# Tuning a nanobody against a Vibrio cadherin-like protein

The surface covered by this binder comprised a short helix, a long loop rich in polar and acidic residues, and parts of the neighboring strands. It belonged to a cadherin-like domain-containing protein from Vibrio, of which the sequence shown may be only a portion. The binder was a 124-residue nanobody (VHH), numbered sequentially along its chain rather than by an antibody convention.

Target sequence: NATDVENDNLTVSNVQLTDPNSGSITFNSGTGEWEFTPAPDYNGPVEITYTITDDGTTSGASDPKSVNGNASFNVTEVNDAPTTSEVVLSDIAEDSTAVEITQADLLANASDIENDTLMVSNVQLVDPSSGTLDFDNVTGTWSFTPAPGYNGKVDLTYDITDNGTTNGVSDPQTVSGTATFEVTEVNDAPVTSEVTLSSTEEDGDSLTITATELLSNASDPESDNLTV

Starting nanobody: QVQLVESGGSLVQPGGSLRLSCAASGRSVRSLETGWFRQAPGKEREFVAAIRGGSSTTNYADSAKGRFTLSRDNTKNTVYLQMNSLKPDDTAVYYCAASEWYVLKFKESRFDYWGQGTQVTVSS

The two are predicted to dock like this:
Amino acid sequence: NATDVENDNLTVSNVQLTDPNSGSITFNSGTGEWEFTPAPDYNGPVEITYTITDDGTTSGASDPKSVNGNASFNVTEVNDAPTTSEVVLSDIAEDSTAVEITQADLLANASDIENDTLMVSNVQLVDPSSGTLDFDNVTGTWSFTPAPGYNGKVDLTYDITDNGTTNGVSDPQTVSGTATFEVTEVNDAPVTSEVTLSSTEEDGDSLTITATELLSNASDPESDNLTV
Amino acid sequence: QVQLVESGGSLVQPGGSLRLSCAASGRSVRSLETGWFRQAPGKEREFVAAIRGGSSTTNYADSAKGRFTLSRDNTKNTVYLQMNSLKPDDTAVYYCAASEWYVLKFKESRFDYWGQGTQVTVSS
């Protein structure tokens, strides 16, 4: 703040940052104010220097005098947690081979106000009866294999951690994420085994055979209705 | 420890093509965010292109879109930058960079591993 310690009018000039790596400072002629913009990712002290000149007079003649000033403040940084929303992954068919799930898949809806880098950890199936989930540390990816005959919803939970800082010191923040997809039903062929029907006597009447009798040993892995 | 070695930089004529290679070691490129930055004389290092680990999703700076193509060979653990229609403004040292973290914004500060750079010069 520039103030007049005498009854003269004061002007401020030569406003500069001591360290230009801290940001930039510009004059806004519309407001009459200087605006400081921090450099990207900068936090820490900022110092500005300037000159104050009065419009003083001596014996009725112009006699301006100047003094140098400085001012300082801090740019503070606080890490905010990342945000996300539920991710919907592609459906897979019942009895599929393993499907690969990547960190990028799980982070499709993730964002971070500071644009910190993110890491996924602690990926788990909500219902472990839906299949198996294995991590491959060579590729950094997860492999999901549906349980035999399973169809239905698969839900995953995981943690998302940023690599953020607060005032230059590591301060990672974590949010929970969820992902979902379907294992879709595939109509398998029905299975059957030999059906033994009633015997008939020589020279007897014709034998009536029903669809129920022919279906007696049939089944369908998906429990579909069967017809003859 | 991830190490990156660039190669393929040379002198080319305007309109020419060049392929840069970034050979990684210490970790699979499938698990890394890998990208290219460049630095022209007197300028700050700027983002060119990146490829995500696992998914092979690519991202390009506006100056590279339509002219440069990034690809990955997992068996050689190498990322390639194919540069076509080169212009004198593409003259720079090109650096390969990588991160073990998912990168939301492709800034120099978000990448932890860097190669030593390869010089690309496009004659005027």

Every structure and outcome here came from computational prediction, and none from laboratory measurement.

In the starting model, the nanobody's CDR3 loop made most of the contacts. Its Trp101 lay across target Thr117, Leu118, Met119, Asp162 and Asn163. Its Tyr102 met target Ala104, Leu107 and Leu118, forming a backbone-to-backbone hydrogen bond with the last, while its Leu104 nestled against the long loop. In CDR1, Arg30 formed a salt bridge with target Glu100. A script chose the mutations, and each variant was built on, and compared with, the best design so far, called the working design.

## 1. S55N/W101E/L104G

The S55N/W101E/L104G variant was predicted to bind the target far worse, and it could not be placed reliably. Binder Ser55, in CDR2, had only grazed target Thr102 and Ala104, whereas Trp101 and Leu104 had both made broad contacts. Glutamate put a negative charge near target Asp162, and glycine removed the leucine side chain altogether. Either could plausibly have done the damage, but their effects could not be separated. The starting design was retained.

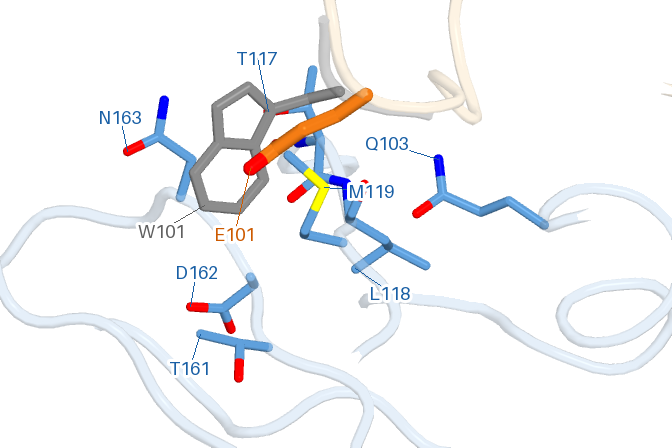
W101E laid onto the earlier pose near target Thr117, Met119 and Asp162, with the old side chain gray, the new one orange and target residues blue. Each close-up shows one of several predicted models, with close polar atoms joined by dashes; the description keeps to bonds found in a majority of the models.

## 2. S55K/K105I/R110K

The S55K/K105I/R110K variant gained predicted affinity. Binder Lys55 reached Asp105 on the target helix, and Ile105 kept the contact with target Asn115 that lysine had made. Binder Lys110 still hydrogen-bonded to the backbone of Asn115 and lay against Thr117, although arginine's bond to the Glu114 backbone was gone. In CDR1, Ser28 and Ser31 made new contacts around target Thr139 and Gly140. No single mutation could be credited, and all three entered the working design.

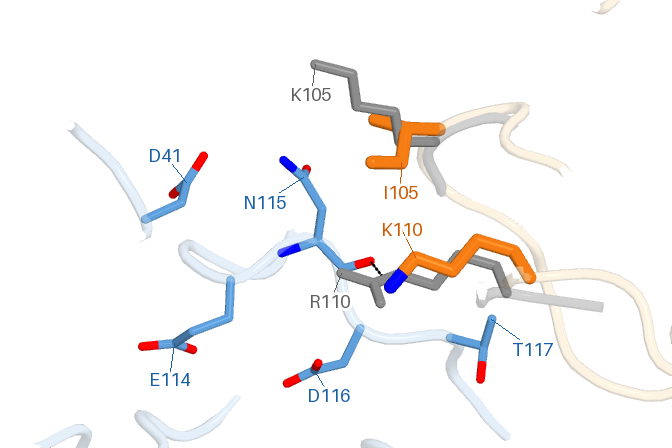
R110K and K105I beside target Glu114, Asn115 and Thr117.

## 3. G53S

As a variant of the working design, G53S was a stronger predicted binder. Gly53 in CDR2 had made no steady contact, and the serine merely brushed target Gln103. Nearby, however, binder Lys55 formed a salt bridge with target Asp105 and touched Thr102, while the recently gained CDR1 contacts disappeared. Serine is less flexible than glycine and may have settled CDR2 into a shape that suited the lysine. G53S was carried forward.

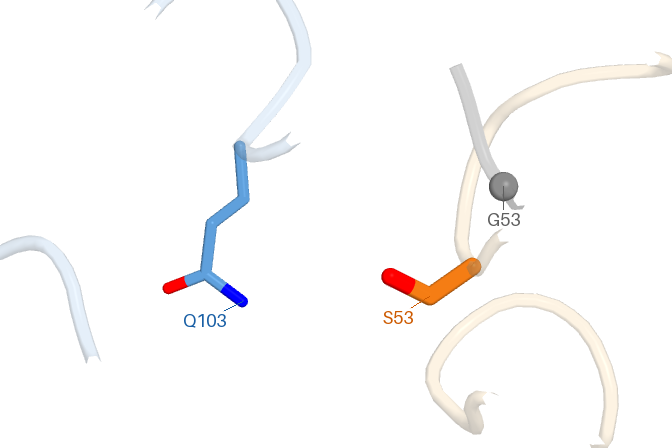
G53S near target Gln103.

## 4. E100D/L104I/K110L

The model indicated that E100D/L104I/K110L greatly weakened the interface. Binder Asp100 remained as marginal as the glutamate had been, and Ile104 met the same target residues as leucine. Binder Leu110 still touched target Thr117 but lost Asn115, since a hydrocarbon side chain cannot donate a hydrogen bond. That loss was the likeliest cause, although this variant did not isolate it. The mutations were discarded.

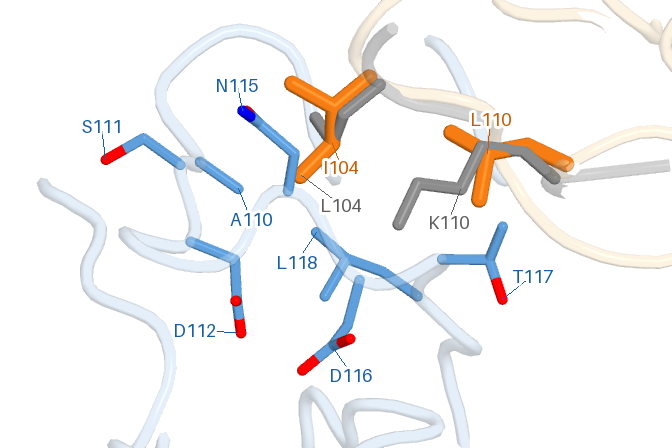
L104I and K110L along the target stretch that includes Asp112, Asn115, Thr117 and Leu118.

## 5. G54A/L104F/K110Y

Predicted engagement of the target by the G54A/L104F/K110Y variant waned sharply, leaving no trustworthy pose. Binder Gly54 had only skimmed target Glu100, Thr102 and Thr141. The other two mutations put aromatic rings where Leu104 and Lys110 had fitted against the long target loop. The rings may have crowded that loop, or the lysine's hydrogen bond may have been missed. The working design stayed as it was.

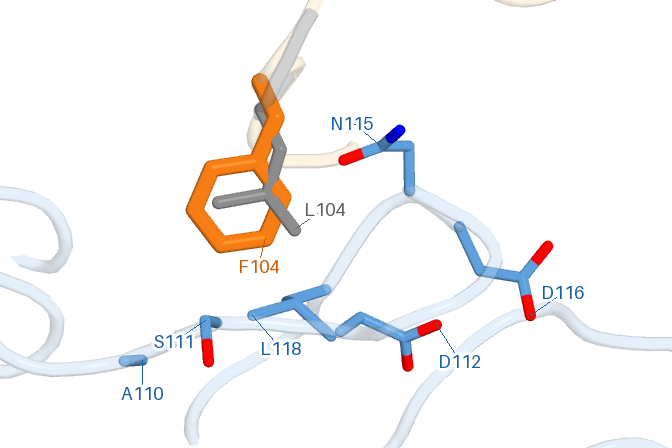
L104F beside target Ser111, Asp112, Asn115 and Leu118.

## 6. W101M

The W101M variant was expected to bind the target far worse, and the model found no dependable arrangement for it. Binder Trp101 had spanned the surface from target Thr117 and Met119 to Asp162 and Asn163. Methionine is also hydrophobic, but it is narrow and flexible. Because this mutation stood alone, it suggested that the site needed the broad, rigid face of the indole ring. Trp101 was kept.

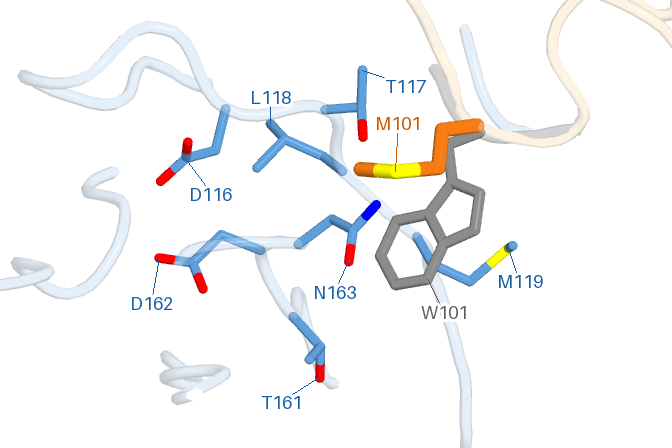
W101M laid onto the earlier pose among target Thr117, Leu118, Met119, Asp162 and Asn163.

## 7. K55L/E100V/L104D

The K55L/E100V/L104D variant lost much of its predicted affinity, and its position on the target became uncertain. Binder Leu55 could not reproduce the lysine's salt bridge with target Asp105, and Val100 replaced a glutamate that had hardly met the target. Binder Asp104 brought a negative charge to a site bordered by target Asp112 and the nonpolar Leu118. Lost attraction and new repulsion may both have contributed. None of the mutations was adopted.

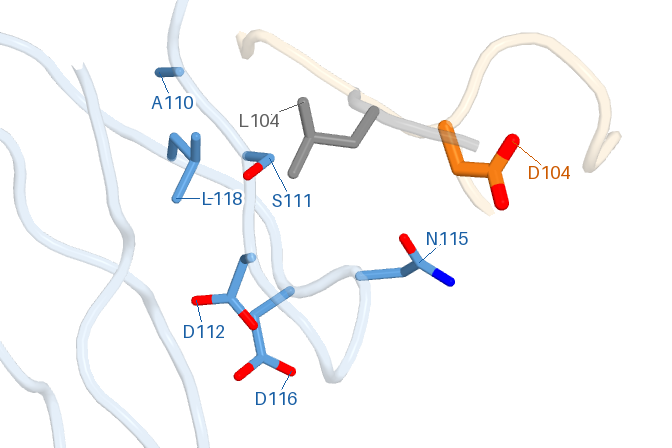
L104D near target Asp112, Asp116 and Leu118.

## 8. G54A

Taken alone, G54A made the working design a stronger predicted binder. The added methyl group turned a glancing approach into a steady contact with target Thr102, and binder Ser31 settled against target Thr139. Alanine probably filled a small gap while restraining CDR2. The result also implied that the aromatic substitutions had been the trouble in variant 5. G54A joined the working design.

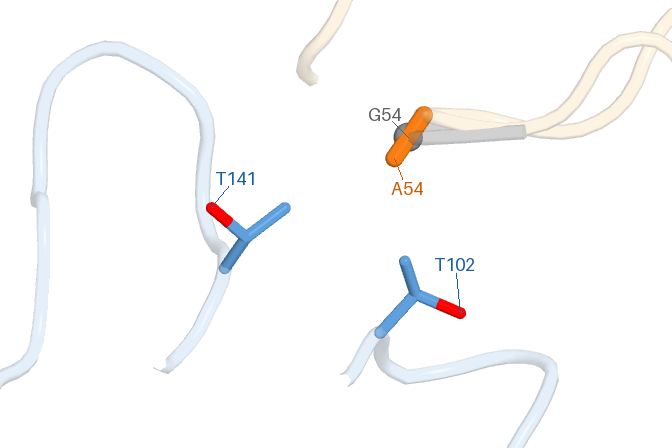
G54A beside target Thr102 and Thr141.

## 9. L104K

According to the model, L104K severely weakened the interface. Binder Leu104 had rested against target Ser111, Asp112, Asn115 and Leu118, and lysine gave up these contacts for a hydrogen bond to the backbone of target Ala110. A positive charge might seem suited to an acidic loop, but this spot apparently favored a compact nonpolar group. Leucine was retained.

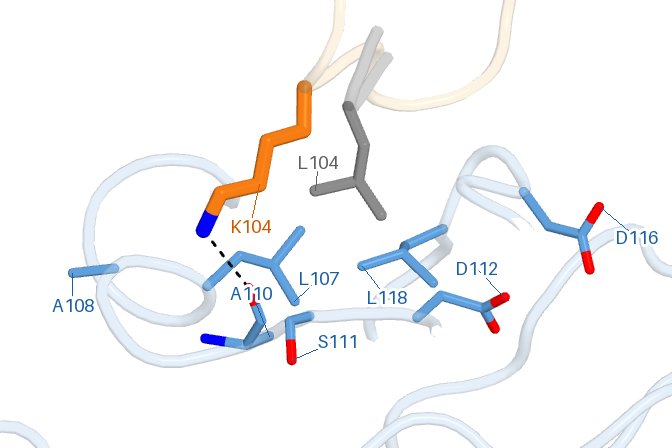
L104K among target Ala110, Ser111, Asp112 and Leu118.

## 10. S31H/A54R/L104I

Modelled engagement by the S31H/A54R/L104I variant fell steeply, and no reliable complex emerged. Histidine and arginine replaced small binder residues that had touched target Thr139 and Thr102, respectively, while isoleucine changed the branching at binder position 104. Arginine may have been too large for the space that alanine filled, but without a pose this remained conjecture. The variant was set aside.

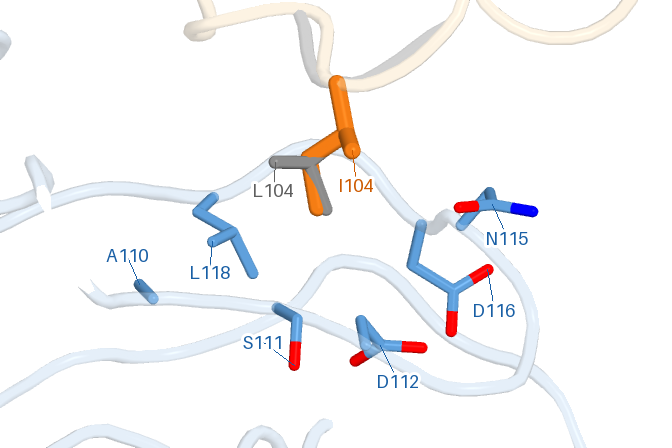
L104I near target Ser111, Asp112, Asn115 and Leu118.

## 11. W101Y

The W101Y variant was predicted to bind the target far worse. Binder Tyr101 still lay against target Thr117 and Met119, but it lost the contacts that tryptophan had made with Leu118, Asp162 and Asn163. Aromatic character was thus not enough. Together with the methionine result, this suggested that the full breadth of the fused rings mattered. Trp101 remained in the working design.

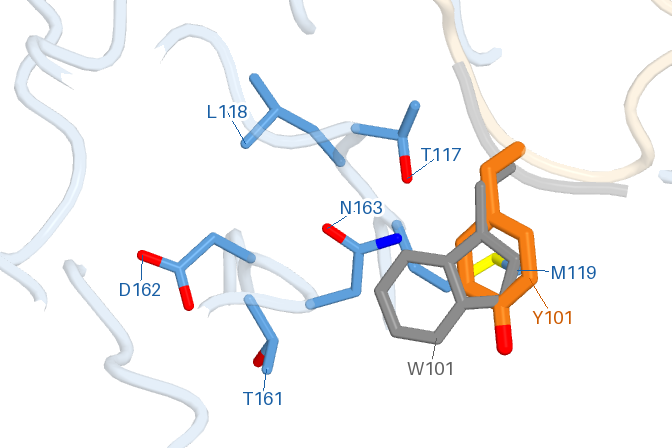
W101Y among target Thr117, Leu118, Met119, Asp162 and Asn163.

## 12. S31W

The S31W variant roughly kept its predicted affinity. Binder Ser31 had touched only target Thr139, whereas tryptophan spread over Phe135, Asn137, Val138, Thr139 and Gly140. The contacts did not explain why this wider footprint brought no gain. CDR1 evidently had room for a large side chain here, but the working design kept serine.

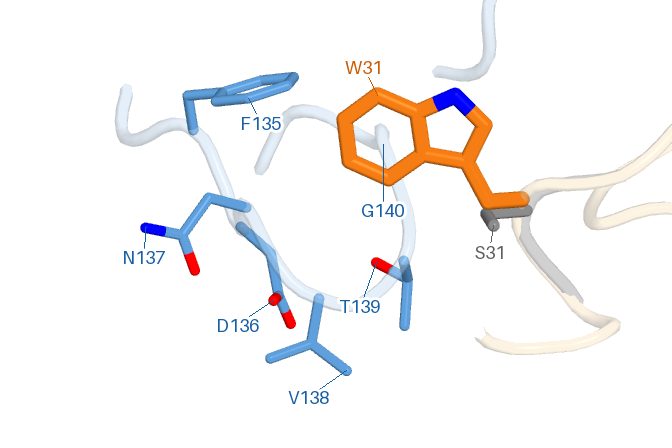
S31W against the target segment from Phe135 to Gly140.

## 13. K110L

Relative to the working design, K110L was a much weaker predicted binder. As in variant 4, binder Leu110 preserved the contact with target Thr117 but lost the hydrogen bond to the Asn115 backbone, and this time no other mutation was involved. Arginine and lysine had both supplied that bond, so the position appeared to need a long side chain ending in a donor. Lys110 was retained.

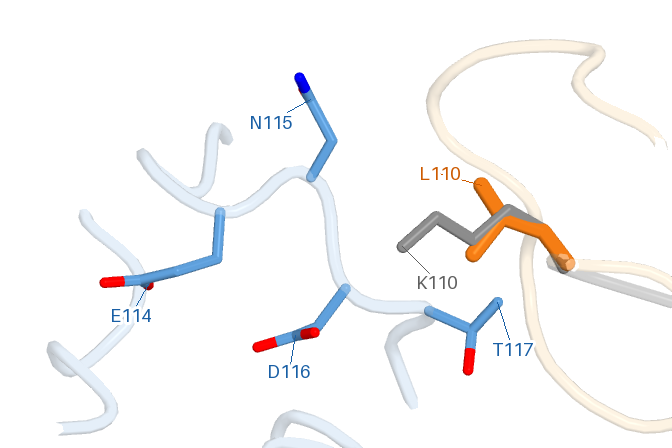
K110L beside target Asn115 and Thr117.

## 14. A54G/K55S/L104Q

In the model, A54G/K55S/L104Q weakened the interface substantially. Returning binder positions 54 and 55 to their original residues loosened the contact with target Thr102 and removed the salt bridge with Asp105. Binder Gln104 hydrogen-bonded to the backbone of target Asp112 and Asp116 but lost touch with Leu118. The new bonds did not offset the combined losses, whose individual shares were unknown. The variant was dropped.

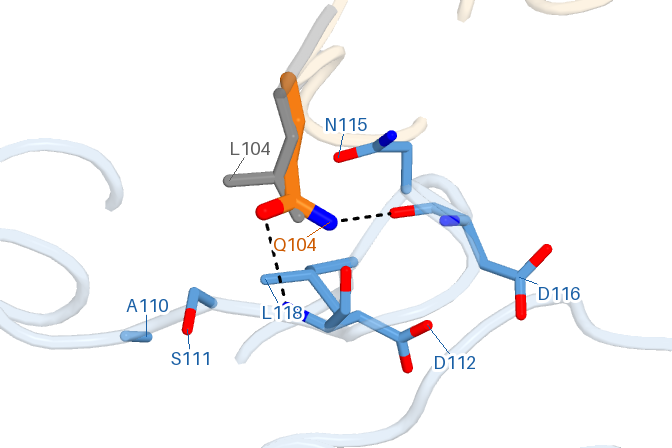
L104Q near target Asp112, Asp116 and Leu118.

## 15. L104I

Predicted engagement by the L104I variant persisted essentially unchanged. Binder Ile104 no longer touched target Ser111 but held on to Asp112, Asn115 and Leu118. A branched hydrocarbon of leucine's size therefore seemed sufficient, which pointed to the accompanying mutations as the cause of the losses in variants 4 and 10. With no gain on offer, leucine stayed.

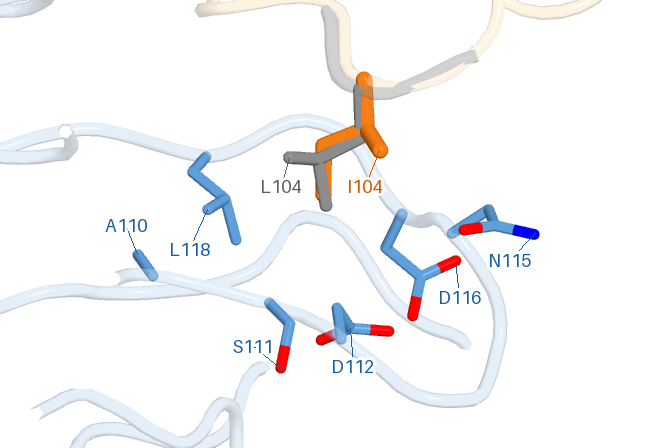
L104I against target Asp112, Asn115 and Leu118, with Ser111 nearby.

## 16. L104G

The L104G variant was computed to bind the target far worse and had no well-defined placement. Glycine left nothing to fill the space between the long target loop and Leu118, and it may also have made CDR3 more flexible. A loss this large could by itself have accounted for the result of variant 1. The working design was unchanged.

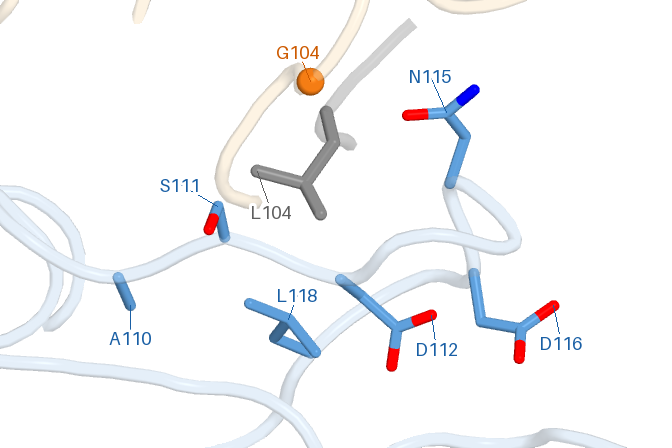
L104G beside target Ser111, Asp112, Asn115 and Leu118.

## 17. K55N/E100Y/Y102F

The K55N/E100Y/Y102F variant lost predicted affinity. Binder Phe102 preserved tyrosine's contacts with target Ala104, Leu107 and Leu118, including the backbone hydrogen bond, and binder Tyr100 only grazed target Gln103 and Met119, as glutamate had. The clearest change was at binder position 55, where neutral asparagine gave up the salt bridge with target Asp105. That was the probable cause, though it was not isolated. The mutations were not kept.

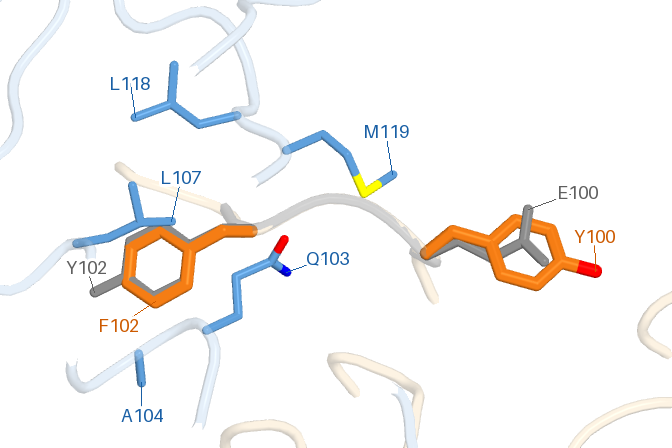
Y102F and E100Y near target Gln103, Ala104, Leu107, Leu118 and Met119.

## The final design

The best design was variant 8, which carried G53S/G54A/S55K/K105I/R110K. Its interface was modelled with confidence, and it was predicted to bind far better than the starting nanobody.

Final nanobody: QVQLVESGGSLVQPGGSLRLSCAASGRSVRSLETGWFRQAPGKEREFVAAIRSAKSTTNYADSAKGRFTLSRDNTKNTVYLQMNSLKPDDTAVYYCAASEWYVLIFKESKFDYWGQGTQVTVSS

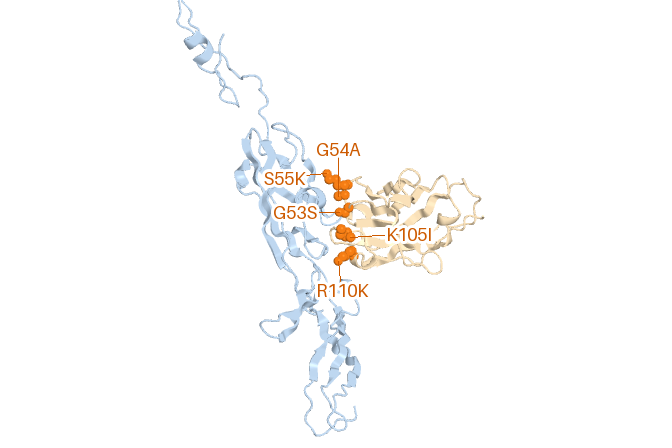
The whole final complex, with the target pale blue, the binder pale orange and the side chains that differ from the start as orange spheres.

## What the target wanted from a binder

The predictions favored an interface carried by CDR3. Binder position 101 needed tryptophan, reaching from target Thr117 to Asn163. Position 104 needed leucine or isoleucine against the long loop and Leu118, and position 110 needed a long hydrogen-bond donor, such as lysine or arginine, for the Asn115 backbone. An aromatic ring at binder position 102 lay between the target helix and Leu118, although that position was never varied alone.

In CDR2, the predictions favored serine at 53 and alanine at 54 over glycine, along with a lysine at 55 that paired with target Asp105. In CDR1, Arg30 formed its salt bridge with target Glu100 but went untested, and extra bulk at position 31 brought no benefit.

The changes to avoid were smaller side chains at binder position 101, glycine or lysine at 104, and leucine at 110. Phenylalanine, aspartate or glutamine at 104, tyrosine at 110, arginine at 54 and removal of the charge at 55 were also suspect, although each was tried only alongside other mutations.